# Fitting an antibody to the mixed surface of a cupin

How do you grip a surface where charges, hydrophobic side chains and exposed backbone lie side by side? Covering a hydrophobic patch releases water to your advantage, but any polar group you cover needs a new partner. That is the problem posed by our target, a cupin type-2 domain-containing protein from Lactiplantibacillus.

Here is the target: MAVTKIDLKTTMNYQEHAITSKSFARKLGIELPFAMYAMAAGESISAEQSTLTRLFEVVDGTLTVRLATETDQEVHAGEMLVVPAHTVHTLVAEQPCQFIQLETK

And here is our starting antibody Fv: VH: QVQLVQSGAEVKKPGSSVKVSCKASGYTSNIYRMSWVRQAPGQGLEYLGIINSVLGTANYNEKFKGRVTITADKSTSTAYMELSSLRSEDTAVYYCARQPYSSGPGGKNEEVWGQGTMVTVSS VL: DVVMTQSPLSLPVTLGQPASISCRSSQSLYFSDGTNLLYWFQQRPGQSPRRLIYEASNRDSGVPDRFSGSGSGTDFTLKISRVEAEDVGVYYCMQAFEDPRTFGQGTKLEIK

Co-folded model of the target and the binder:
Amino acid sequence: MAVTKIDLKTTMNYQEHAITSKSFARKLGIELPFAMYAMAAGESISAEQSTLTRLFEVVDGTLTVRLATETDQEVHAGEMLVVPAHTVHTLVAEQPCQFIQLETK
Amino acid sequence: QVQLVQSGAEVKKPGSSVKVSCKASGYTSNIYRMSWVRQAPGQGLEYLGIINSVLGTANYNEKFKGRVTITADKSTSTAYMELSSLRSEDTAVYYCARQPYSSGPGGKNEEVWGQGTMVTVSS
Amino acid sequence: DVVMTQSPLSLPVTLGQPASISCRSSQSLYFSDGTNLLYWFQQRPGQSPRRLIYEASNRDSGVPDRFSGSGSGTDFTLKISRVEAEDVGVYYCMQAFEDPRTFGQGTKLEIK
């Protein structure tokens, strides 16, 4: 496997009224899901959950993560949120944001 | 508008497999999340599973986990559902449905269903 | 699995009269900030299902305003204020709170 550097600040482009994504896992030989998202203002990804632990690292803007039994979490650039397996969550971009999503055991 | 077009009806013998395709077309043809639901004749709706097109991972209804495989080909905007070890009780109409990422109003995030694929399993 | 129970299973209605369909879940579907992960579908005879209501109370685009959804937690209702001939079909509730997503048994709406 080649050593690879990813420039997180320049990898994604926003698209108006859309969510864009890039998956890195297969191309880099990473077994578990690894992707980056750019969400335009007002976009959301509703009612997600995984059989794996999800890690969200915000690269730009703020990601709001809505949870069923807890107060909403605002994840600012430079912060990471760990969401346990089988935890329903909704991702909201009140303002434009970019983040990494990784899954692990 | 996004449209989902499924492959044609199939007649299968018990013990065989079937693979149903679901092609997205329209202004984006992005499949985002694609779910599969079936309906036996005269019966209600039954969920099979869902694939997230970005991650290529699928979650299955445990009732079918050993027999169902859901995949996607992003280059052709097509999702697939394969059901193995077919039995007569698998006779049903199989639907695909595109699940939006966003939940708000407006056409771009609208949930869309395919026309259905009749799979008949008979000896 | 979350069990979804609809009532009634058969609903004969006179044209122009209201109709009401109940859906109950075996666990709360309340997610956050008034959001409930409960959805309503209509299936007209010979057609694919069509989503009418998302997150308990929001109508999809192109759904007539005579359809409304309400409820929270475990109890949900779909109402049709004035039934029209085109409303004939089977109505399903579905939860998306827990995998696998599960449907109610369906309510067959018929014109008397």

Binder residues are marked VH or VL, and numbering runs sequentially along each chain, without an antibody scheme. Every structure and binding effect here is predicted, and none is measured. Each mutant is built on, and compared with, the best design so far, which I call the reference.

## 1. VH V54Y + VL F31V

VH V54, in CDR-H2, rests on target S21. VL F31, in CDR-L1, spreads across target R66, L67, A68, V88, H89 and T90.

It is this pair whose consequences we see first: predicted binding worsens. No reliable pose emerges. Valine may cover too little, or tyrosine may crowd its site; we cannot separate the two.

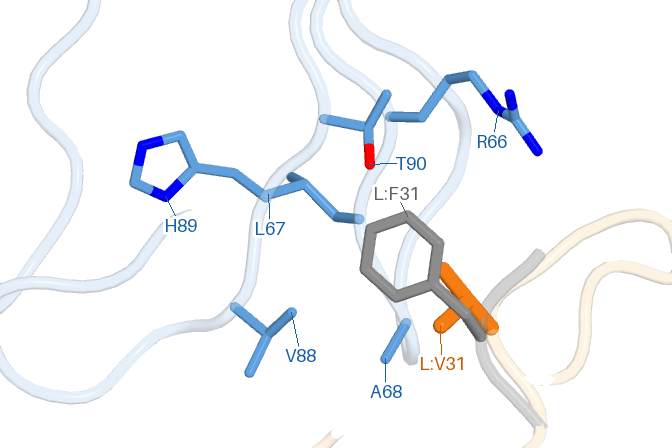
VL F31V, overlaid on the earlier pose, with the old side chain gray, the new one orange, and target R66–A68 and V88–T90 blue. Each close-up shows one of several predicted models, with close polar atoms joined by dashes; only those that persist from model to model count as bonds in the text.

## 2. VH R33Q + VL D99Y

VH R33, in CDR-H1, forms a salt bridge with target E48 and hydrogen-bonds to the S46 backbone. VL D99, in CDR-L3, lies against target Q49.

In this mutant, predicted binding is greatly diminished, and the pose is uncertain. Glutamine cannot form the salt bridge, a plausible cost, although the bulky tyrosine may contribute.

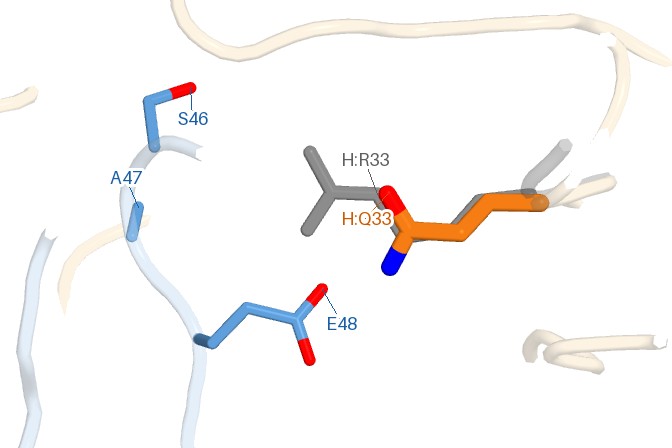
VH R33Q, overlaid on the earlier pose, beside target S46, A47 and E48.

## 3. VH R33K

Now the arginine that engages target S46 and E48 becomes lysine, which is also positive.

Applied to the reference, VH R33K is predicted to disfavor binding. We get no dependable geometry, but charge alone appears insufficient. Arginine's longer reach and flat, hydrogen-bonding guanidinium probably help it meet carboxylate and backbone together.

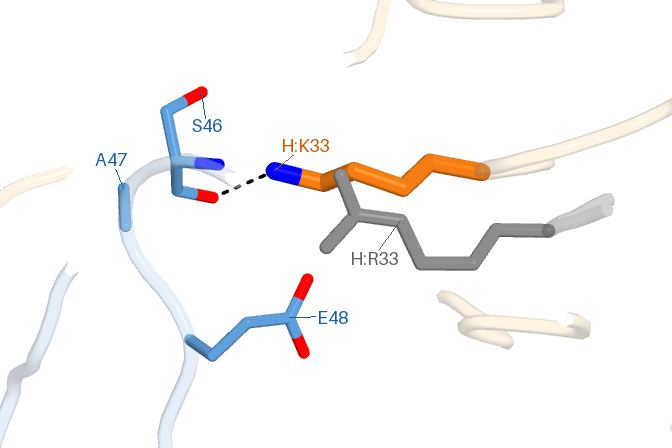
VH R33K beside target S46, A47 and E48.

## 4. VH R33V + VH K108P

Here that same partner of target S46 and E48 becomes valine. Proline replaces VH K108, a CDR-H3 residue that grazes target H17.

With this pair, binding is expected to fall far below the reference. The complex has no clear arrangement. Valine offers none of arginine's polar chemistry, and proline may also distort the loop.

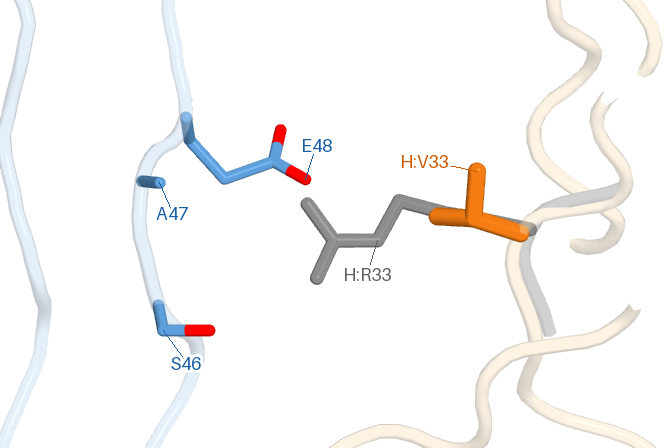
VH R33V, overlaid on the earlier pose, near target S46–E48.

## 5. VH N109R

VH N109 belongs to CDR-H3 and makes no persistent contact with the target.

With arginine there, predicted binding is about on par with the reference. The arginine finds no steady partner either, which may be why. Elsewhere, VH P105 meets target G42, while VL D99 leaves target Q49. We keep asparagine.

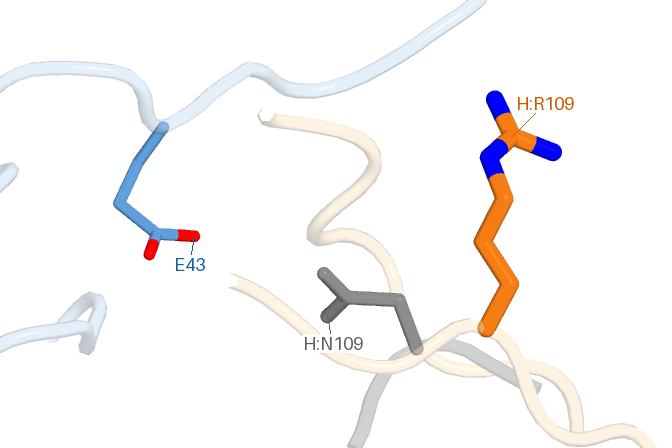
VH N109R shown with target E43.

## 6. VH S102T

Also in CDR-H3, VH S102 hydrogen-bonds to target E43. Threonine adds a methyl group.

If this substitution goes ahead, the reference is roughly matched in computed binding. Threonine leans on target I19 in place of the E43 bond, perhaps an even trade. Serine stays.

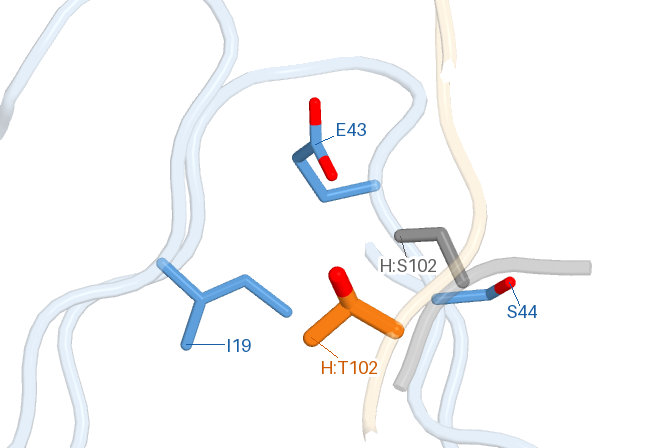
VH S102T among target I19, E43 and S44.

## 7. VH P100L + VL F31H

VH P100, in CDR-H3, has no regular target partner. VL F31 covers the target patch around L67 and V88.

The predicted consequence of this pair is that binding worsens. New contacts cannot be assigned with confidence. Histidine keeps a ring but may be too polar, and removing proline may loosen CDR-H3.

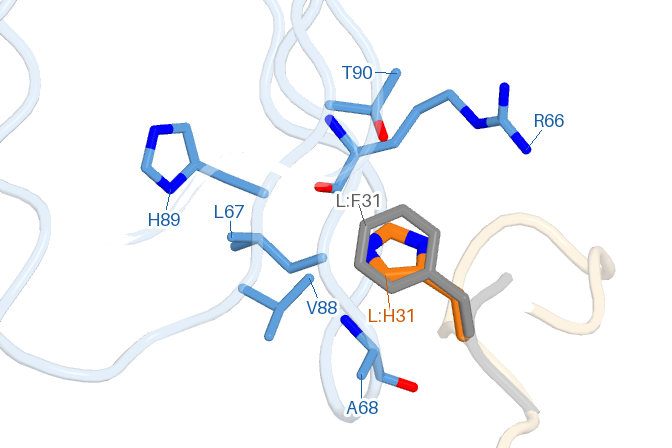
VL F31H, overlaid on the earlier pose, against target R66–A68 and V88–T90.

## 8. VH S103Q + VL F31S

VH S103, in CDR-H3, brushes target S44 and S46. It grows to glutamine, while VL F31, over target L67 and V88, shrinks to serine.

For this mutant, modelled binding is diminished, with no trustworthy pose. Losing the ring's broad surface is a reasonable explanation, though glutamine could also be in the way.

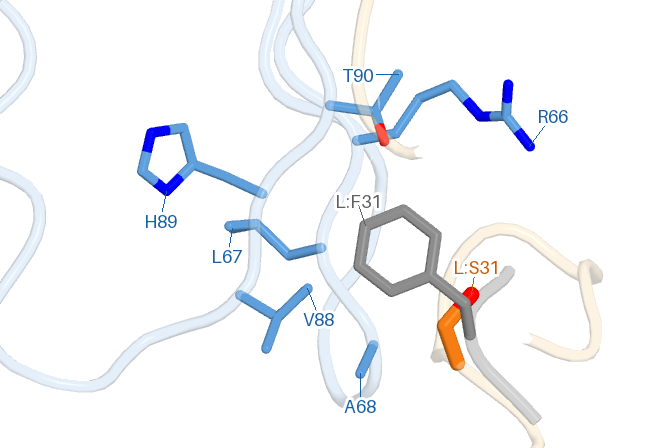
VL F31S, overlaid on the earlier pose, with target R66–A68 and V88–T90.

## 9. VH L55K + VL L37A

Consider two leucines. VH L55, in CDR-H2, sits against target P33, and VL L37, in CDR-L1, against target A47.

Applied to the reference, these substitutions strongly disfavor predicted binding. The binder cannot be placed reliably. Both may sacrifice hydrophobic contact, lysine by introducing a charge and alanine by falling short.

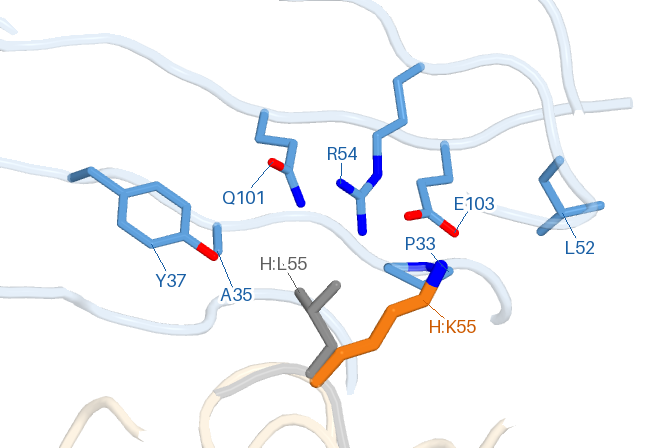
VH L55K, overlaid on the earlier pose, with target residues including P33, R54, Q101 and E103.

## 10. VH V54Y + VL F31Q

We return to VH V54, on target S21, and VL F31, on the patch around target L67. This time tyrosine is paired with glutamine.

Binding is expected to decrease sharply, and the pose is unresolved. Mutant 1 shares the tyrosine and suffers less, which suggests that this patch tolerates hydrophobic valine better than a polar amide.

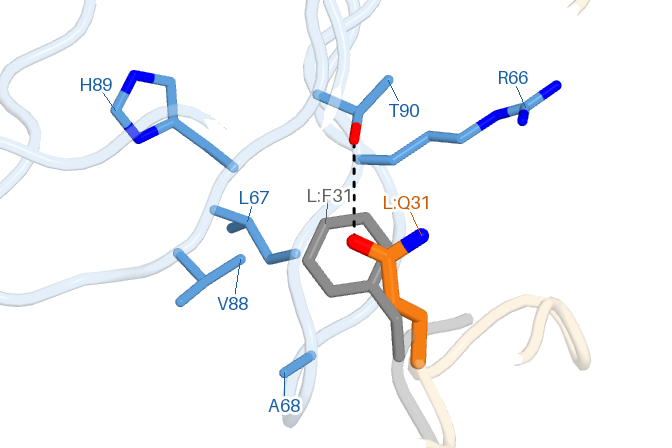
VL F31Q with target R66–A68 and V88–T90.

## 11. VH Y101R

VH Y101, in CDR-H3, lies against target I45.

With arginine in its place, the prediction is a poorer binder than the reference. Although no firm pose results, this substitution stands alone. A hydrophobic isoleucine presumably suits an aromatic ring better than a flexible, charged chain.

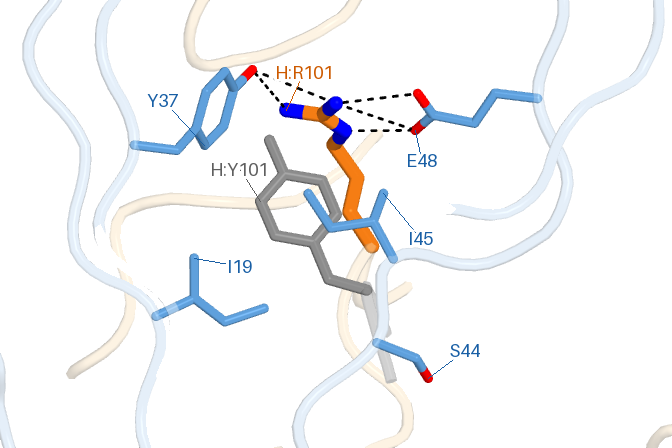
VH Y101R with target I19, Y37, S44, I45 and E48.

## 12. VH S102R + VL F31R

Arginine now replaces both VH S102, the hydrogen-bond partner of target E43, and VL F31, whose patch includes target R66.

If these go ahead, the reference is predicted to remain the better binder. The new contacts are uncertain. Repulsion from target R66 is one possible cause, and crowding in CDR-H3 is another.

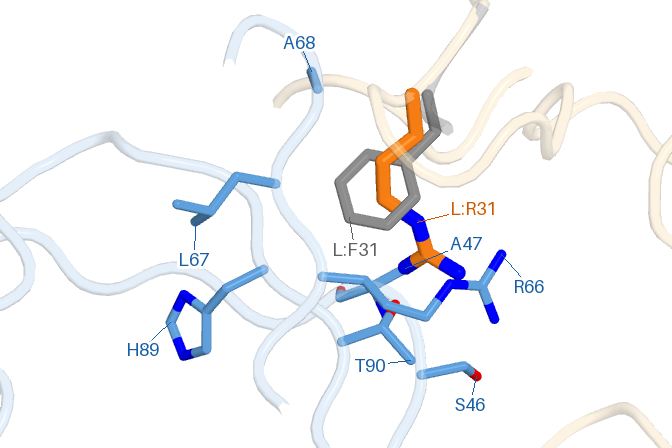
VL F31R, overlaid on the earlier pose, with target residues including R66–A68, H89 and T90.

## 13. VL E55Q

VL E55, in CDR-L2, just reaches target S46. Glutamine keeps its shape and removes its charge.

The computed consequence is that binding holds. Glutamine makes the same glancing contact, so the charge seems to matter little. The reference is unchanged.

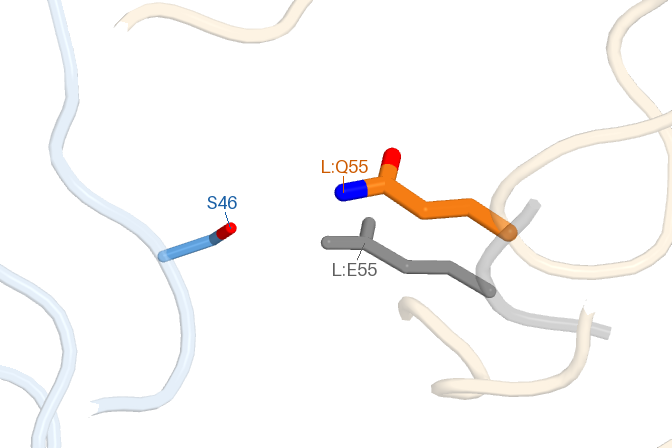
VL E55Q beside target S46.

## 14. VL Y30R + VL S32G

In CDR-L1, VL Y30 has no lasting target contact, and VL S32 skims target R66, L67 and D72.

In this mutant, predicted binding is roughly preserved. Arginine brushes target A68, and glycine hydrogen-bonds backbone to backbone with target L67 and A68. Its added flexibility may offset those bonds. Neither substitution is kept.

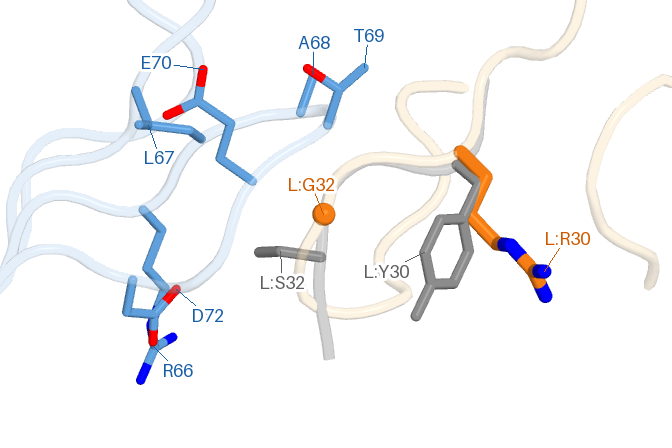
VL Y30R + VL S32G alongside target R66–E70 and D72.

## 15. VH I31N + VL F97L

VH I31, in CDR-H1, lacks a steady target partner. VL F97, in CDR-L3, rests on target A68.

Applied to the reference, this pair is predicted to favor binding, and we carry both forward. Asparagine hydrogen-bonds to target S21 and the I19 backbone, while leucine only grazes target Q49 and V88. CDR-H3 gains too: VH Y101 hydrogen-bonds to target Y37, VH S102 meets target I19, and VH S103 bonds to the target's S44 backbone. An amide satisfying polar groups on a strand is an attractive explanation, but neither substitution is tested alone.

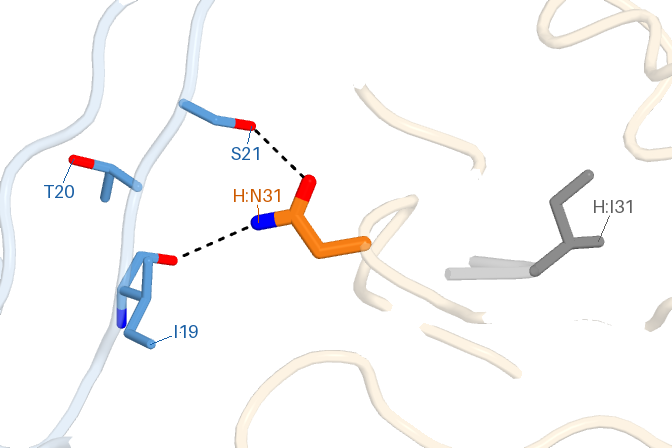
VH I31N near target I19, T20 and S21, with the old binder overlaid on the new pose.

## 16. VL D33K

VL D33, in CDR-L1, lies against target R66. Lysine reverses its charge.

Binding is expected to increase, and this mutant becomes the reference. Lysine keeps the R66 contact and hydrogen-bonds to the target's E70 backbone. Its reach, and the acidic target residues E70 and D72 nearby, may outweigh having an arginine neighbor.

Farther away, VH R33 adds hydrogen bonds to target S46 and the A47 backbone, and VH L55 meets target E103. Hydrogen bonds are lost from VH N52 and VH Y101 to target E48, and from VH S103 to target S46, so the effect may not be purely local.

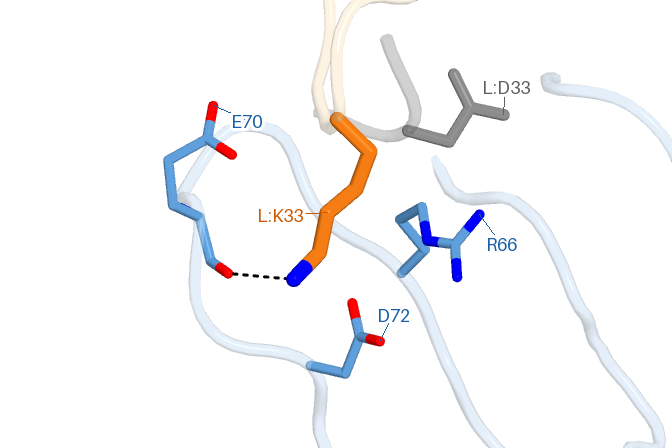
VL D33K with target R66, E70 and D72.

## 17. VH N31L + VL D99E

VH N31 hydrogen-bonds to target S21 and the I19 backbone. VL D99 rests against target Q49.

With leucine and glutamate, the design is predicted to bind about as well as the reference. Leucine packs against target I19, perhaps repaying the lost bonds with hydrophobic contact, and glutamate stays on target Q49. VH N52 regains its bond to target E48, and VH N59 bonds to the target's T51 backbone, while VH S103 releases the S44 backbone. We keep the reference.

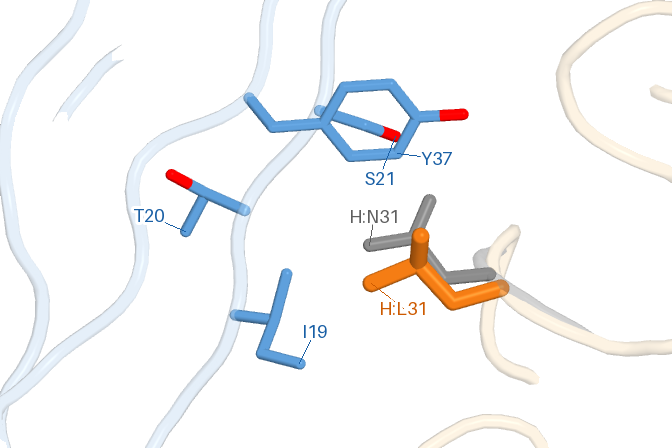
VH N31L with target I19, T20, S21 and Y37.

## 18. VH N52F + VL D99E

In the reference, VH N52, in CDR-H2, only brushes target E48 and R54. VL D99 sits against target Q49.

If this pair goes ahead, the reference is outperformed in predicted binding, so we keep both. Phenylalanine lies against target E48, and glutamate retains target Q49. VH N59 again bonds to the target's T51 backbone, while VH S103 loses contacts with target S46 and VH P105 leaves target E43. The ring may fill space along E48's carbon chain. Since VL D99E also appears in mutant 17 without a net gain, I suspect the phenylalanine, but it is never isolated.

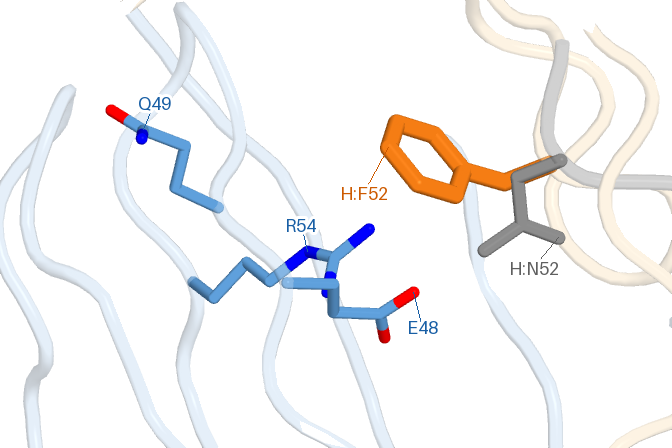
VH N52F with target E48, Q49 and R54.

## What this target asks of a binder

Mutant 18 is our overall best, carrying VH I31N + VH N52F + VL D33K + VL F97L + VL D99E. It is predicted to bind far better than the start, and its interface is modelled with confidence.

Here is its sequence: VH: QVQLVQSGAEVKKPGSSVKVSCKASGYTSNNYRMSWVRQAPGQGLEYLGIIFSVLGTANYNEKFKGRVTITADKSTSTAYMELSSLRSEDTAVYYCARQPYSSGPGGKNEEVWGQGTMVTVSS VL: DVVMTQSPLSLPVTLGQPASISCRSSQSLYFSKGTNLLYWFQQRPGQSPRRLIYEASNRDSGVPDRFSGSGSGTDFTLKISRVEAEDVGVYYCMQALEEPRTFGQGTKLEIK

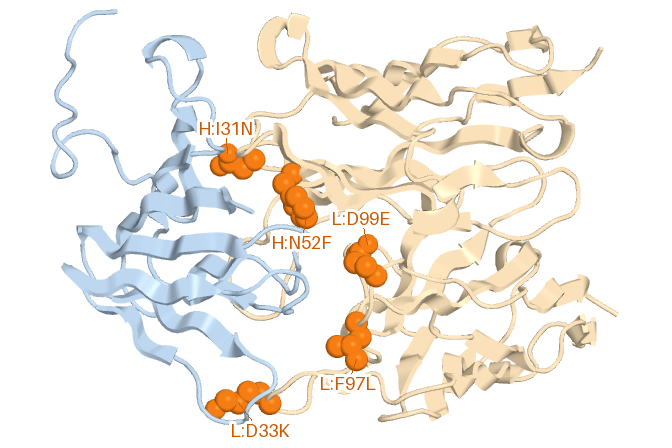
The final complex, with the target pale blue, the binder pale orange, and side chains that differ from the start as orange spheres.

So what do the predictions favor? The clearest preferences, from single substitutions, are arginine at VH 33, spanning target S46 and E48, and tyrosine at VH 101, against target I45. Paired substitutions also point to phenylalanine at VL 31, over the patch around target L67 and V88, and to leucines at VH 55 and VL 37, against target P33 and A47.

Around that core, they favor lysine at VL 33, reaching the target's E70 backbone. They also favor phenylalanine at VH 52 together with glutamate at VL 99, and asparagine at VH 31 together with leucine at VL 97. VH 31 seems able to engage the target's I19 strand through either hydrogen bonds or hydrophobic packing.

They advise against replacing VH R33, even with lysine, or putting arginine at VH 101. With less certainty, they discourage small or polar residues at VL 31, tyrosine at VH 54, and charging or trimming the leucines at VH 55 and VL 37. On this mixed surface, the favored side chains cover the hydrophobic patches and have the reach and geometry to pair with exposed backbone.